# Editing an antibody Fv against a Sulfurovum periplasmic protein

The target is a periplasmic protein from an unclassified Sulfurovum: MKTKLSILAVALALSSTLWANPTVEQAMIKQEIRDIKNDQKEIRRDVKELKVDQRELKKDQIDLQRAKQTGKPALVKNARKEVIEDRREIRDDRRELRDDRRDLRKDRRYHRHYRHHKPHHPRYYR

The starting Fv, with its heavy chain (HC) and light chain (LC) each numbered sequentially: VH: EVQLVESGGGLVQPGGSLRLSCAASGFTVKHNSMHWVRQATGKGLEWVSGIYKYRILGYPDSVKGRFTISRENAKNSLYLQMNSLRAGDTAVYYCARIRPRMRRGSDVNDVWGQGTTVTVSS VL: DIQMTQSPSTLSASVGDRVTITCRASQSVYDYLAWYQQKPGKAPKLLIYKASNLESGVPSRFSGSGSGTEFTLTISSLQPDDFATYYCKQYDSGDTFGQGTKVEIK

Structure prediction before any mutation:
């Protein structure tokens, strides 16, 4: 079997002839589309979690008002702690959504740059 | 220490009911997604249900309409009400915590209880 | 309803062997795929999440790869502690486990 030669040919095509090889180009396009779809899916998950957490905050804010009406300091303290924890969760949710939106913008720019603009430049990996 | 302890399993006749309990320590059920997963002897794992805050995450067709997940935040506990039990419900029932999201896609079962055994037999 | 199919169902191997277990989803689950290890009488233990991320405290001989519908768990050099049953689980839409792969001593 000529597996070593086939692997070497693919590696060389990726580094030096990427633009001219339709099979390699098709595989790269499919991966780029998957990356964009994965980013979009992650953003949908982020938005769902943010909405759930925002609704929980509203519920816990109502519970805090009820605790204040009892005049019992321990109940107020506990209810206030829950509101503080809900706000921390929402801050974390918003940070993750921002990071995932940035990933989507980066992946879209890469796809547009290498598919619609010439000359192409090699992507740098970190 | 994070722990989950299931209880309430036992022997029950077909058509009967049981309520499973899961007591959590080291974290709060209110702020975590919580799941029930079952395993029949010599068989694979089957997700039964989950709950996250006010949302019930669903039920597979095998238990839908017969099982109800719930939680009690004051007792830091998760419950599974099982009605109209069948022989096919015989299994070890695990409760599991879903890890809070700290990174993309890290929301997986990271803590499991020891399980409680339900046997449905005449 | 997403079906998860593992192969092989049973695998016989010796200490030091490279072990590969495959999991196939009936539709794309993106990379929301986890791997669990279970020993008799014990609850499952998380090994890998998001297809390729090694859980803290899991030995580096475990690795995961794949995306979409095809996923692989690899144990680079099997150890005595690794004889167990392995499950994949998708968590994209609902949660669905594979049927399991039992890794037995040869």
């Amino acid at each position: 079997m000529k597996t070593k030669l086939s692997i070497l040919a693919v590696a060389l095509a990726l580094s030096s002839t990427l633009w001219a090889n339709p099979t390699v180009e098709q595989a790269m396009i499919k991966q780029e589309i998957r990356d964009i779809k994965n980013d979009q899916k992650e953003i949908r998950r982020d938005v769902k979690e943010l909405k759930v957490d925002q609704r929980e905050l509203k519920k816990d804010q109502i519970d805090l008002q009820r605790a204040k009406q009892t005049g019992k300091p321990a109940l107020v303290k506990n209810a206030r702690k829950e509101v503080i924890e809900d706000r921390r969760e929402i801050r974390d949710d918003r940070r993750e959504l921002r990071d995932d939106r940035r990933d989507l913008r980066k992946d879209r720019r890469y796809h547009r740059h290498y598919r619609h603009h010439k000359p192409h430049h090699p992507r740098y990996y970190r | 220490e994070v722990q989950l302890v299931e209880s309430g399993g036992g022997l029950v006749q077909p058509g009967g009911s049981l309520r499973l309990s899961c007591a959590a320590s080291g974290f709060t059920v209110k702020h975590n997604s919580m799941h029930w997963v079952r395993q029949a002897t010599g068989k694979g794992l089957e997700w039964v249900s989950g709950i996250y805050k006010y949302r019930i995450l669903g039920y597979p067709d095998s238990v839908k309409g017969r099982f109800t997940i719930s939680r009690e935040n004051a007792k830091n506990s998760l419950y599974l009400q099982m009605n109209s039990l069948r022989a096919g419900d015989t299994a070890v029932y695990y409760c599991a915590r879903i890890r809070p999201r700290m990174r993309r896609g890290s929301d997986v079962n990271d803590v499991w209880g020891q399980g409680t055994t339900v046997t449905v037999s005449s | 309803d997403i079906q998860m199919t593992q192969s092989p169902s049973t695998l016989s191997a010796s200490v030091g062997d490279r072990v590969t277990i495959t999991c196939r989803a009936s539709q794309s689950v993106y990379d929301y795929l986890a791997w669990y290890q279970q020993k008799p009488g014990k609850a499952p233990k998380l090994l890998i999440y998001k297809a390729s991320n090694l859980e803290s405290g899991v030995p580096s001989r475990f690795s995961g790869s794949g995306s979409g519908t095809e996923f692989t768990l690899t144990i680079s050099s099997l150890q005595p502690d690794d004889f167990a049953t392995y499950y994949c689980k998708q968590y994209d839409s609902g949660d669905t486990f594979g049927q399991g792969t039992k890794v037995e001593i040869k």

All structures here are computed models, and the binding outcomes drawn from them are predictions, not measurements.

## 1. HC Y52->F and HC R104->N

The starting Fv is our first template, the best design so far. HC Y52 hydrogen-bonds to target E49 and D53, and HC R104 forms salt bridges with target D39 and D103.

On this prediction, the edits would leave binding about the same, so the template stays. HC F52 rests against target E49 and V52, while HC N104 only grazes target E96. The lost polar contacts may be dispensable or offset elsewhere.

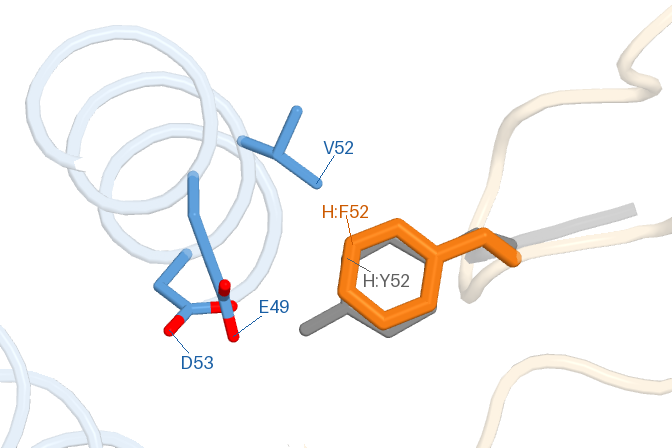
HC Y52->F, with the old side chain gray, the new one orange, and target E49, V52 and D53 blue. Here and below, any dashes link polar atoms that lie close in one sampled model; the discussion ignores those that don't recur across predictions.

## 2. HC R103->D and LC Y32->G

HC R103 only brushes target E96. LC Y32 lies against target K41 and R45 and hydrogen-bonds to E42.

For this variant, we'd expect binding to be far weaker than the template's. No reliable bound arrangement emerges. Glycine removes a whole contacting side chain, and aspartate may be repelled near target E96.

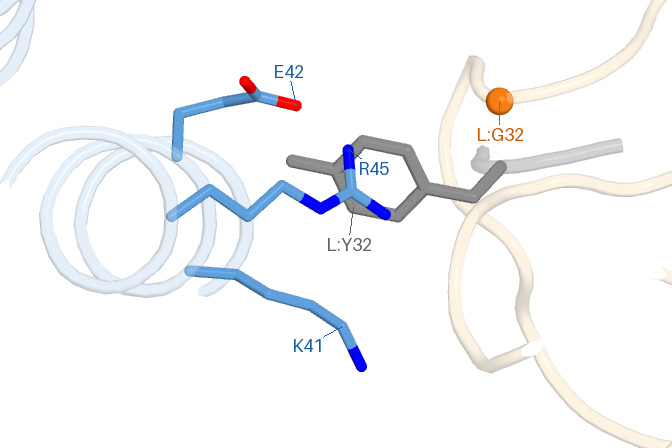
LC Y32->G beside target K41, E42 and R45.

## 3. HC H31->Y and HC R104->Y

HC H31 hydrogen-bonds to target E82 and E89, while HC R104 pairs with target D39 and D103.

The predicted call is weakened binding relative to the template. HC Y31 keeps the bond to target E82 but loses E89, and HC Y104 makes only glancing contacts. Tyrosines may suit these acidic patches less well.

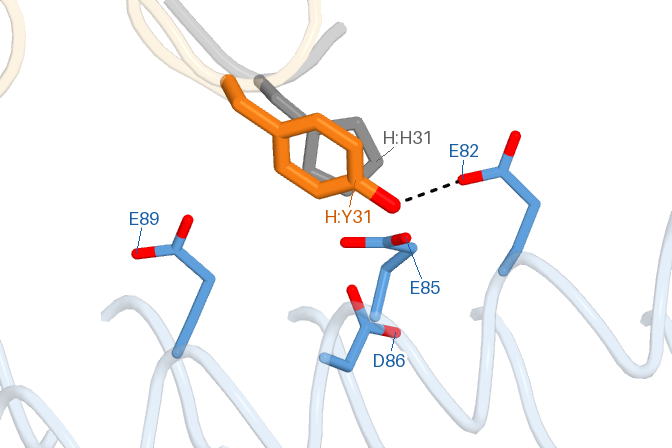
HC H31->Y beside target E82, E85, D86 and E89.

## 4. HC Y54->I and LC Y32->D

HC Y54 rests on target V52 and R55, and LC Y32 contacts target K41, E42 and R45.

Carrying both edits, the Fv is predicted to bind far worse than the template. HC I54 trades target V52 for K59. LC D32 forms salt bridges with target K41 and R45 but sits near the negative E42, and LC Y91 loses its backbone bond to target R45. In this combination, the new charge pairs apparently cannot cover the losses.

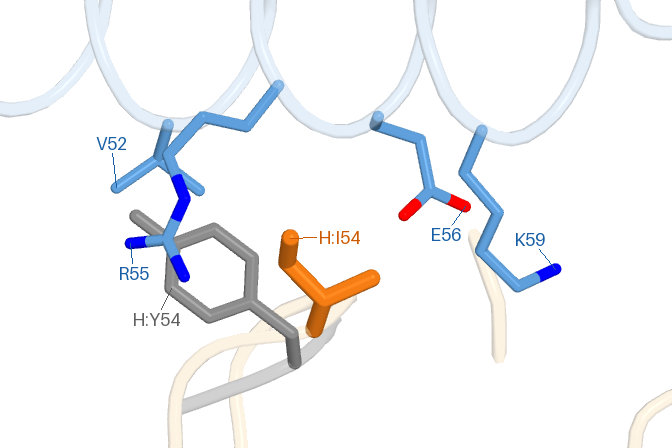
HC Y54->I beside target V52, R55, E56 and K59.

## 5. HC M102->R and LC D31->Y

HC M102 just reaches target E96, and LC D31 skims target N38.

Given these edits, the variant is expected to surpass the template in binding, and both carry forward. LC Y31 now packs against target N38, and LC Y32 gains packing on target E42. HC R102 still only grazes target E96. Better packing may explain the gain, as may extra positive charge facing an acidic surface.

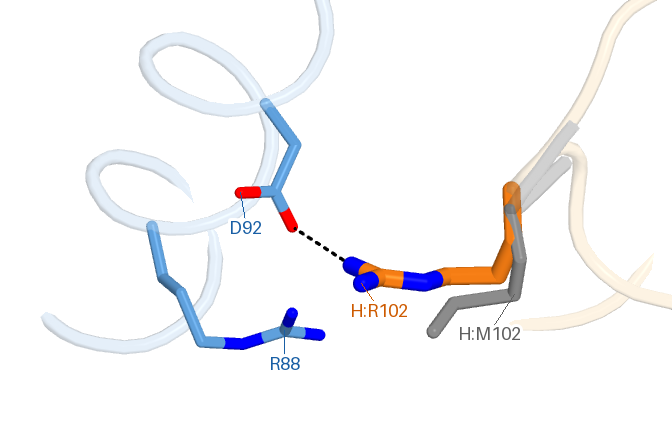
HC M102->R beside target R88 and D92.

## 6. LC Y30->W and LC Y31->H

LC Y30 lies across target K37, N38 and K41, while LC Y31 rests on target N38.

On this prediction, the edits would make binding much weaker. The model cannot place the Fv with confidence. Tryptophan may be too bulky against this helix, or histidine too small to replace tyrosine.

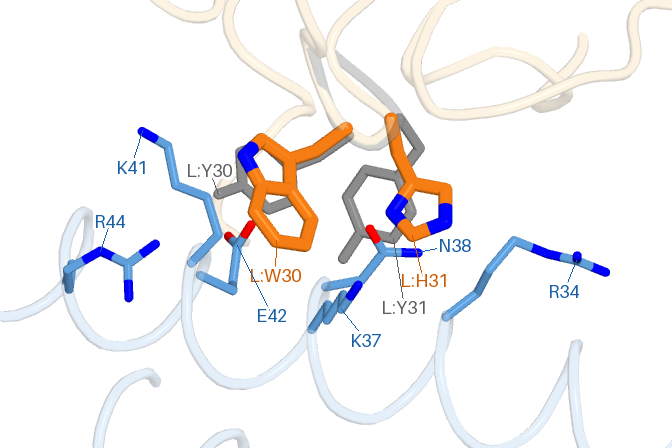
LC Y30->W and LC Y31->H overlaid on the template's pose, near target K37, N38 and K41.

## 7. HC R104->P and LC K50->Y

HC R104 now pairs with target D39, D100 and D103. LC K50 has no consistent contact.

We'd expect this variant to bind more weakly than the template. HC P104 keeps only the packing against target E42, which LC Y50 also brushes. Lost salt bridges are a possible cause, but asparagine was tolerated in step 1, so proline's constraint on the loop may matter too.

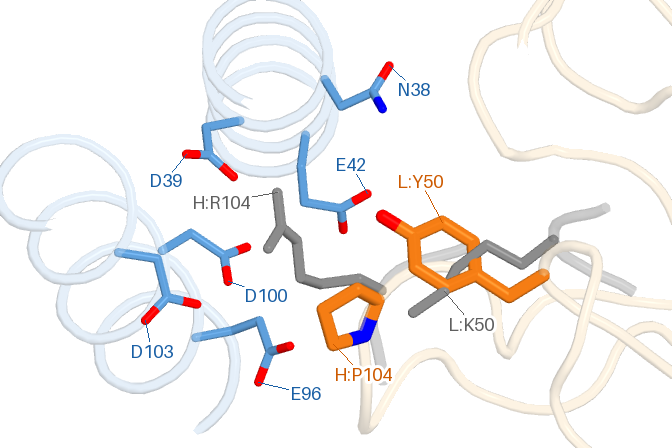
HC R104->P and LC K50->Y beside target D39, E42, D100 and D103.

## 8. HC Y52->H and LC D92->Y

HC Y52 hydrogen-bonds to target E49 and leans on V52. LC D92 forms a salt bridge with target K41.

The computed call is sharply weakened binding relative to the template. With no trustworthy complex to inspect, we can only suspect the lost charge pair or poorer packing by histidine.

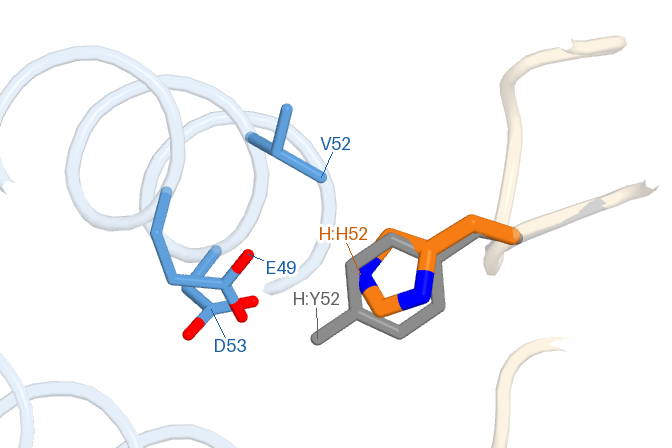
HC Y52->H overlaid on the template's pose, near target E49, V52 and D53.

## 9. HC H31->Y and HC R102->M

HC H31 hydrogen-bonds to target E82 and rests on E85. HC R102, here returned to methionine, grazes target E96.

With these edits, the Fv is modelled to bind far worse than the template. Its placement is uncertain. Tyrosine may fit the glutamate cluster poorly, and methionine gives up a possibly useful positive charge.

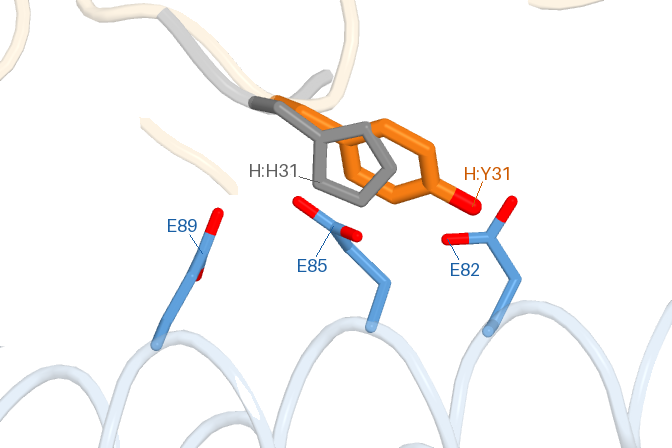
HC H31->Y overlaid on the template's pose, near target E82, E85 and E89.

## 10. HC Y54->F and LC Y31->L

HC Y54 sits against target V52 and R55, and LC Y31 against target N38.

Given these edits, the variant is expected to fall far short of the template in binding. No dependable structure shows why. Both edits remove a hydroxyl, and purely hydrophobic side chains may suit this polar surface poorly.

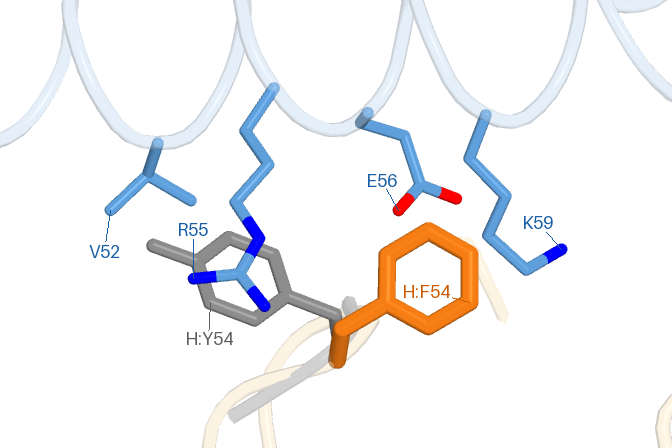
HC Y54->F overlaid on the template's pose, near target V52 and R55.

## 11. HC Y52->D and LC Y91->M

HC Y52 contacts target E49 and V52, while LC Y91 makes a backbone hydrogen bond with target R45.

On this prediction, the pair would weaken binding greatly. The complex is left unresolved. Aspartate probably faces repulsion from target E49 and D53, and methionine could alter the shape of its light-chain loop.

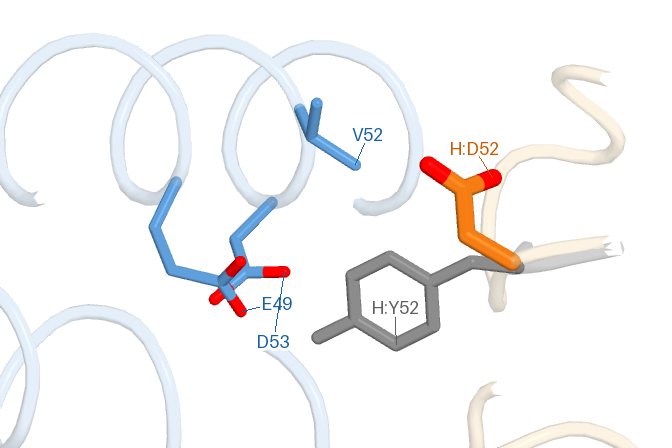
HC Y52->D overlaid on the template's pose, near target E49, V52 and D53.

## 12. LC Y30->Q and LC D92->S

LC Y30 covers target K37, N38 and K41, and LC D92 pairs with that same K41.

Here we'd expect binding to be far weaker than the template's. The model finds no convincing fit. Removing both a ring and a counter-charge may loosen the hold around target K41.

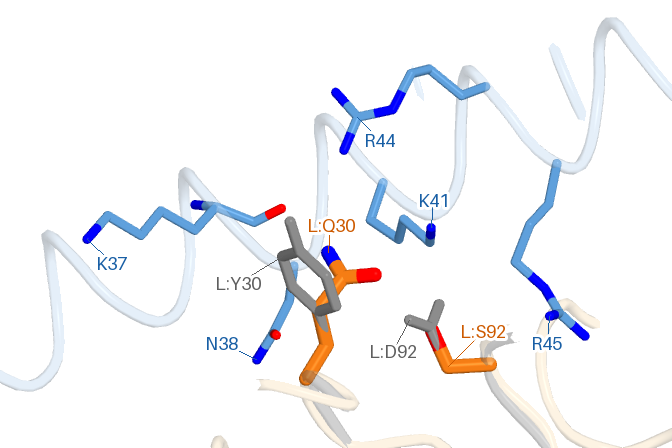
LC Y30->Q and LC D92->S overlaid on the template's pose, near target K37, N38 and K41.

## 13. HC Y52->I and LC Y30->F

HC Y52 hydrogen-bonds to target E49 and touches V52. LC Y30 lies along target K37, N38 and K41.

The predicted call is much weaker binding than the template's, with no reliable geometry. Step 1 tolerated losing the HC Y52 hydroxyl, so suspicion falls on the loss of its ring or of the LC Y30 hydroxyl.

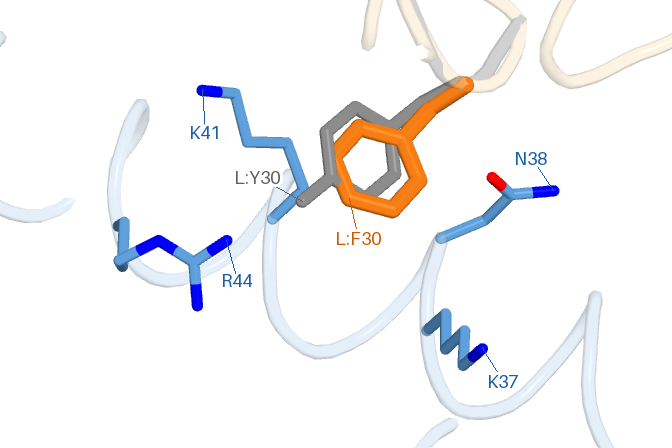
LC Y30->F overlaid on the template's pose, near target K37, N38 and K41.

## 14. HC G105->S and LC Y32->H

HC G105 makes a backbone hydrogen bond with target E42. LC Y32 also bonds to target E42 and rests on K41 and R45.

Carrying these edits, the Fv is predicted to bind far worse than the template. Its contacts cannot be read with confidence. Serine may disturb a turn that needs glycine, while histidine offers neither tyrosine's reach nor a counter-charge for target K41 and R45.

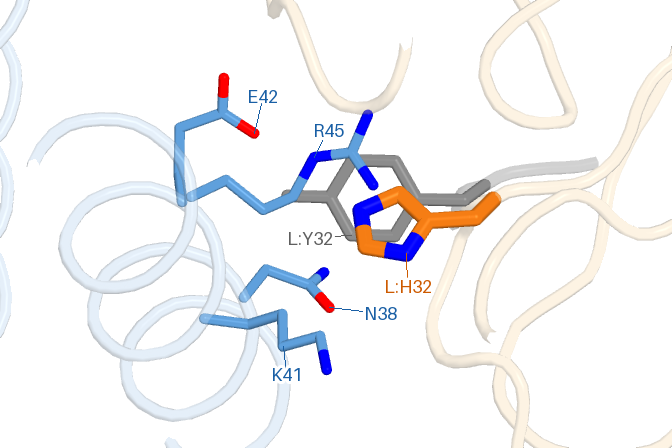
LC Y32->H overlaid on the template's pose, near target K41, E42 and R45.

## 15. LC Y32->D and LC K50->Y

LC Y32 contacts target K41, E42 and R45, whereas LC K50 has no regular partner.

Given this pair, the variant is expected to surpass the template in binding, and both edits carry forward. LC D32 forms salt bridges with target K41 and R45 despite nearby E42, and LC Y50 hydrogen-bonds to target N38. LC Y30 gains packing on target R34 and LC Y31 bonds to target Q31 and D35, although HC D107 loses its bridge to target R45.

The broader light-chain contact probably explains the gain. Each edit appeared earlier in a losing pair (steps 4 and 7), so partner edits or the changed template seem to matter.

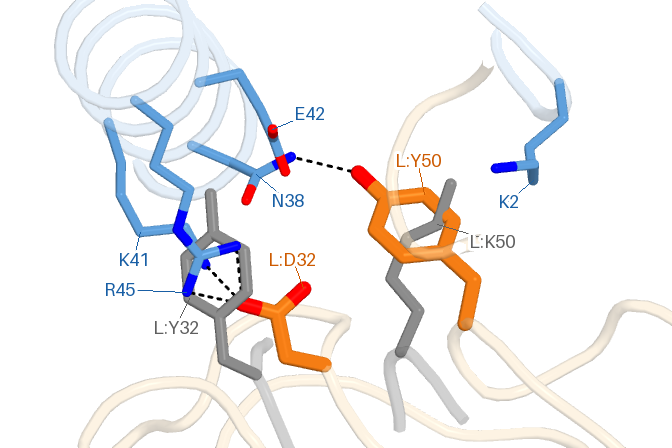
LC Y32->D and LC K50->Y beside target N38, K41, E42 and R45.

## 16. LC Y31->R and LC Y50->L

LC Y31 hydrogen-bonds to target Q31 and D35, and LC Y50 to target N38.

On this prediction, the edits would make binding far weaker. No clear binding mode remains. Leucine's side chain cannot hydrogen-bond, and arginine may be repelled by nearby target R34.

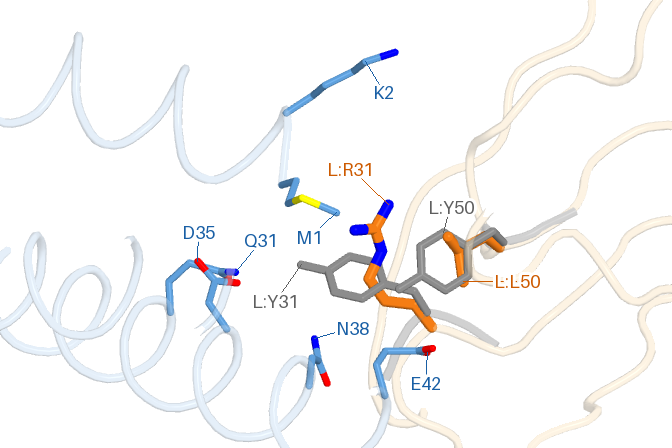
LC Y31->R and LC Y50->L beside target Q31, D35 and N38.

## 17. HC H31->Y and LC Y31->S

HC H31 hydrogen-bonds to target E82 and E89. LC Y31 bonds to target Q31 and D35 and rests on N38.

For this variant, we'd expect much weaker binding than the template's. HC Y31 bonds to target E82 and D86, LC S31 reaches only target N38, and LC Y30 loses packing on target R34 and N38. HC R102 also loses a salt bridge with target D92. The reduced light-chain contact is a plausible cause, though every variant with HC H31->Y has fared worse.

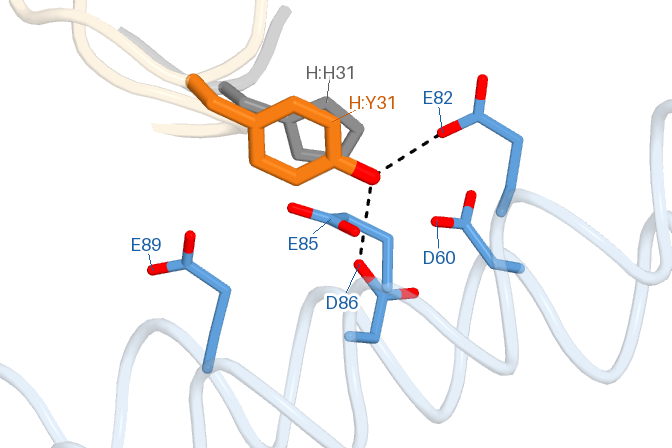
HC H31->Y beside target E82, E85, D86 and E89.

## The final design and what the target wants

The best design comes from step 15: VH: EVQLVESGGGLVQPGGSLRLSCAASGFTVKHNSMHWVRQATGKGLEWVSGIYKYRILGYPDSVKGRFTISRENAKNSLYLQMNSLRAGDTAVYYCARIRPRRRRGSDVNDVWGQGTTVTVSS VL: DIQMTQSPSTLSASVGDRVTITCRASQSVYYDLAWYQQKPGKAPKLLIYYASNLESGVPSRFSGSGSGTEFTLTISSLQPDDFATYYCKQYDSGDTFGQGTKVEIK

It carries HC M102->R, LC D31->Y, LC Y32->D and LC K50->Y. It is predicted to bind far better than the starting Fv, with moderate confidence in the modelled interface.

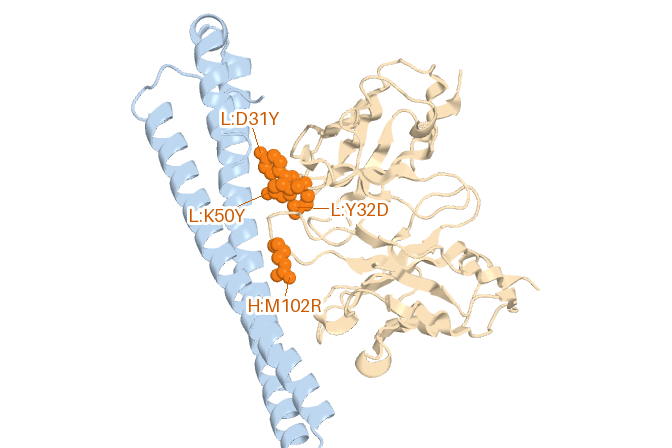
The final complex, with the target pale blue, the Fv pale orange and the side chains that differ from the start as orange spheres.

The predictions favor a positively charged heavy chain facing the target's acidic helices. HC K30 pairs with target E56, D60 and E82, and HC K53 with target D53 and E89. HC R101, R102 and R104 meet further carboxylates, including target D46, D92 and D103. Histidine appears to suit HC 31, and aromatic rings suit HC 52 and HC 54 around target V52.

On the light chain, they favor tyrosines at LC 30, 31 and 50, which supply packing and hydrogen bonds along target Q31 to K41. Aspartates at LC 32 and 92 match target K41 and R45, supported by the backbone bond of LC Y91.

The predictions argue against replacing those light-chain tyrosines or LC D92, placing acids at HC 52 or HC 103, and introducing HC Y31, P104 or S105. Because every step changes two residues, each single-position preference remains an inference.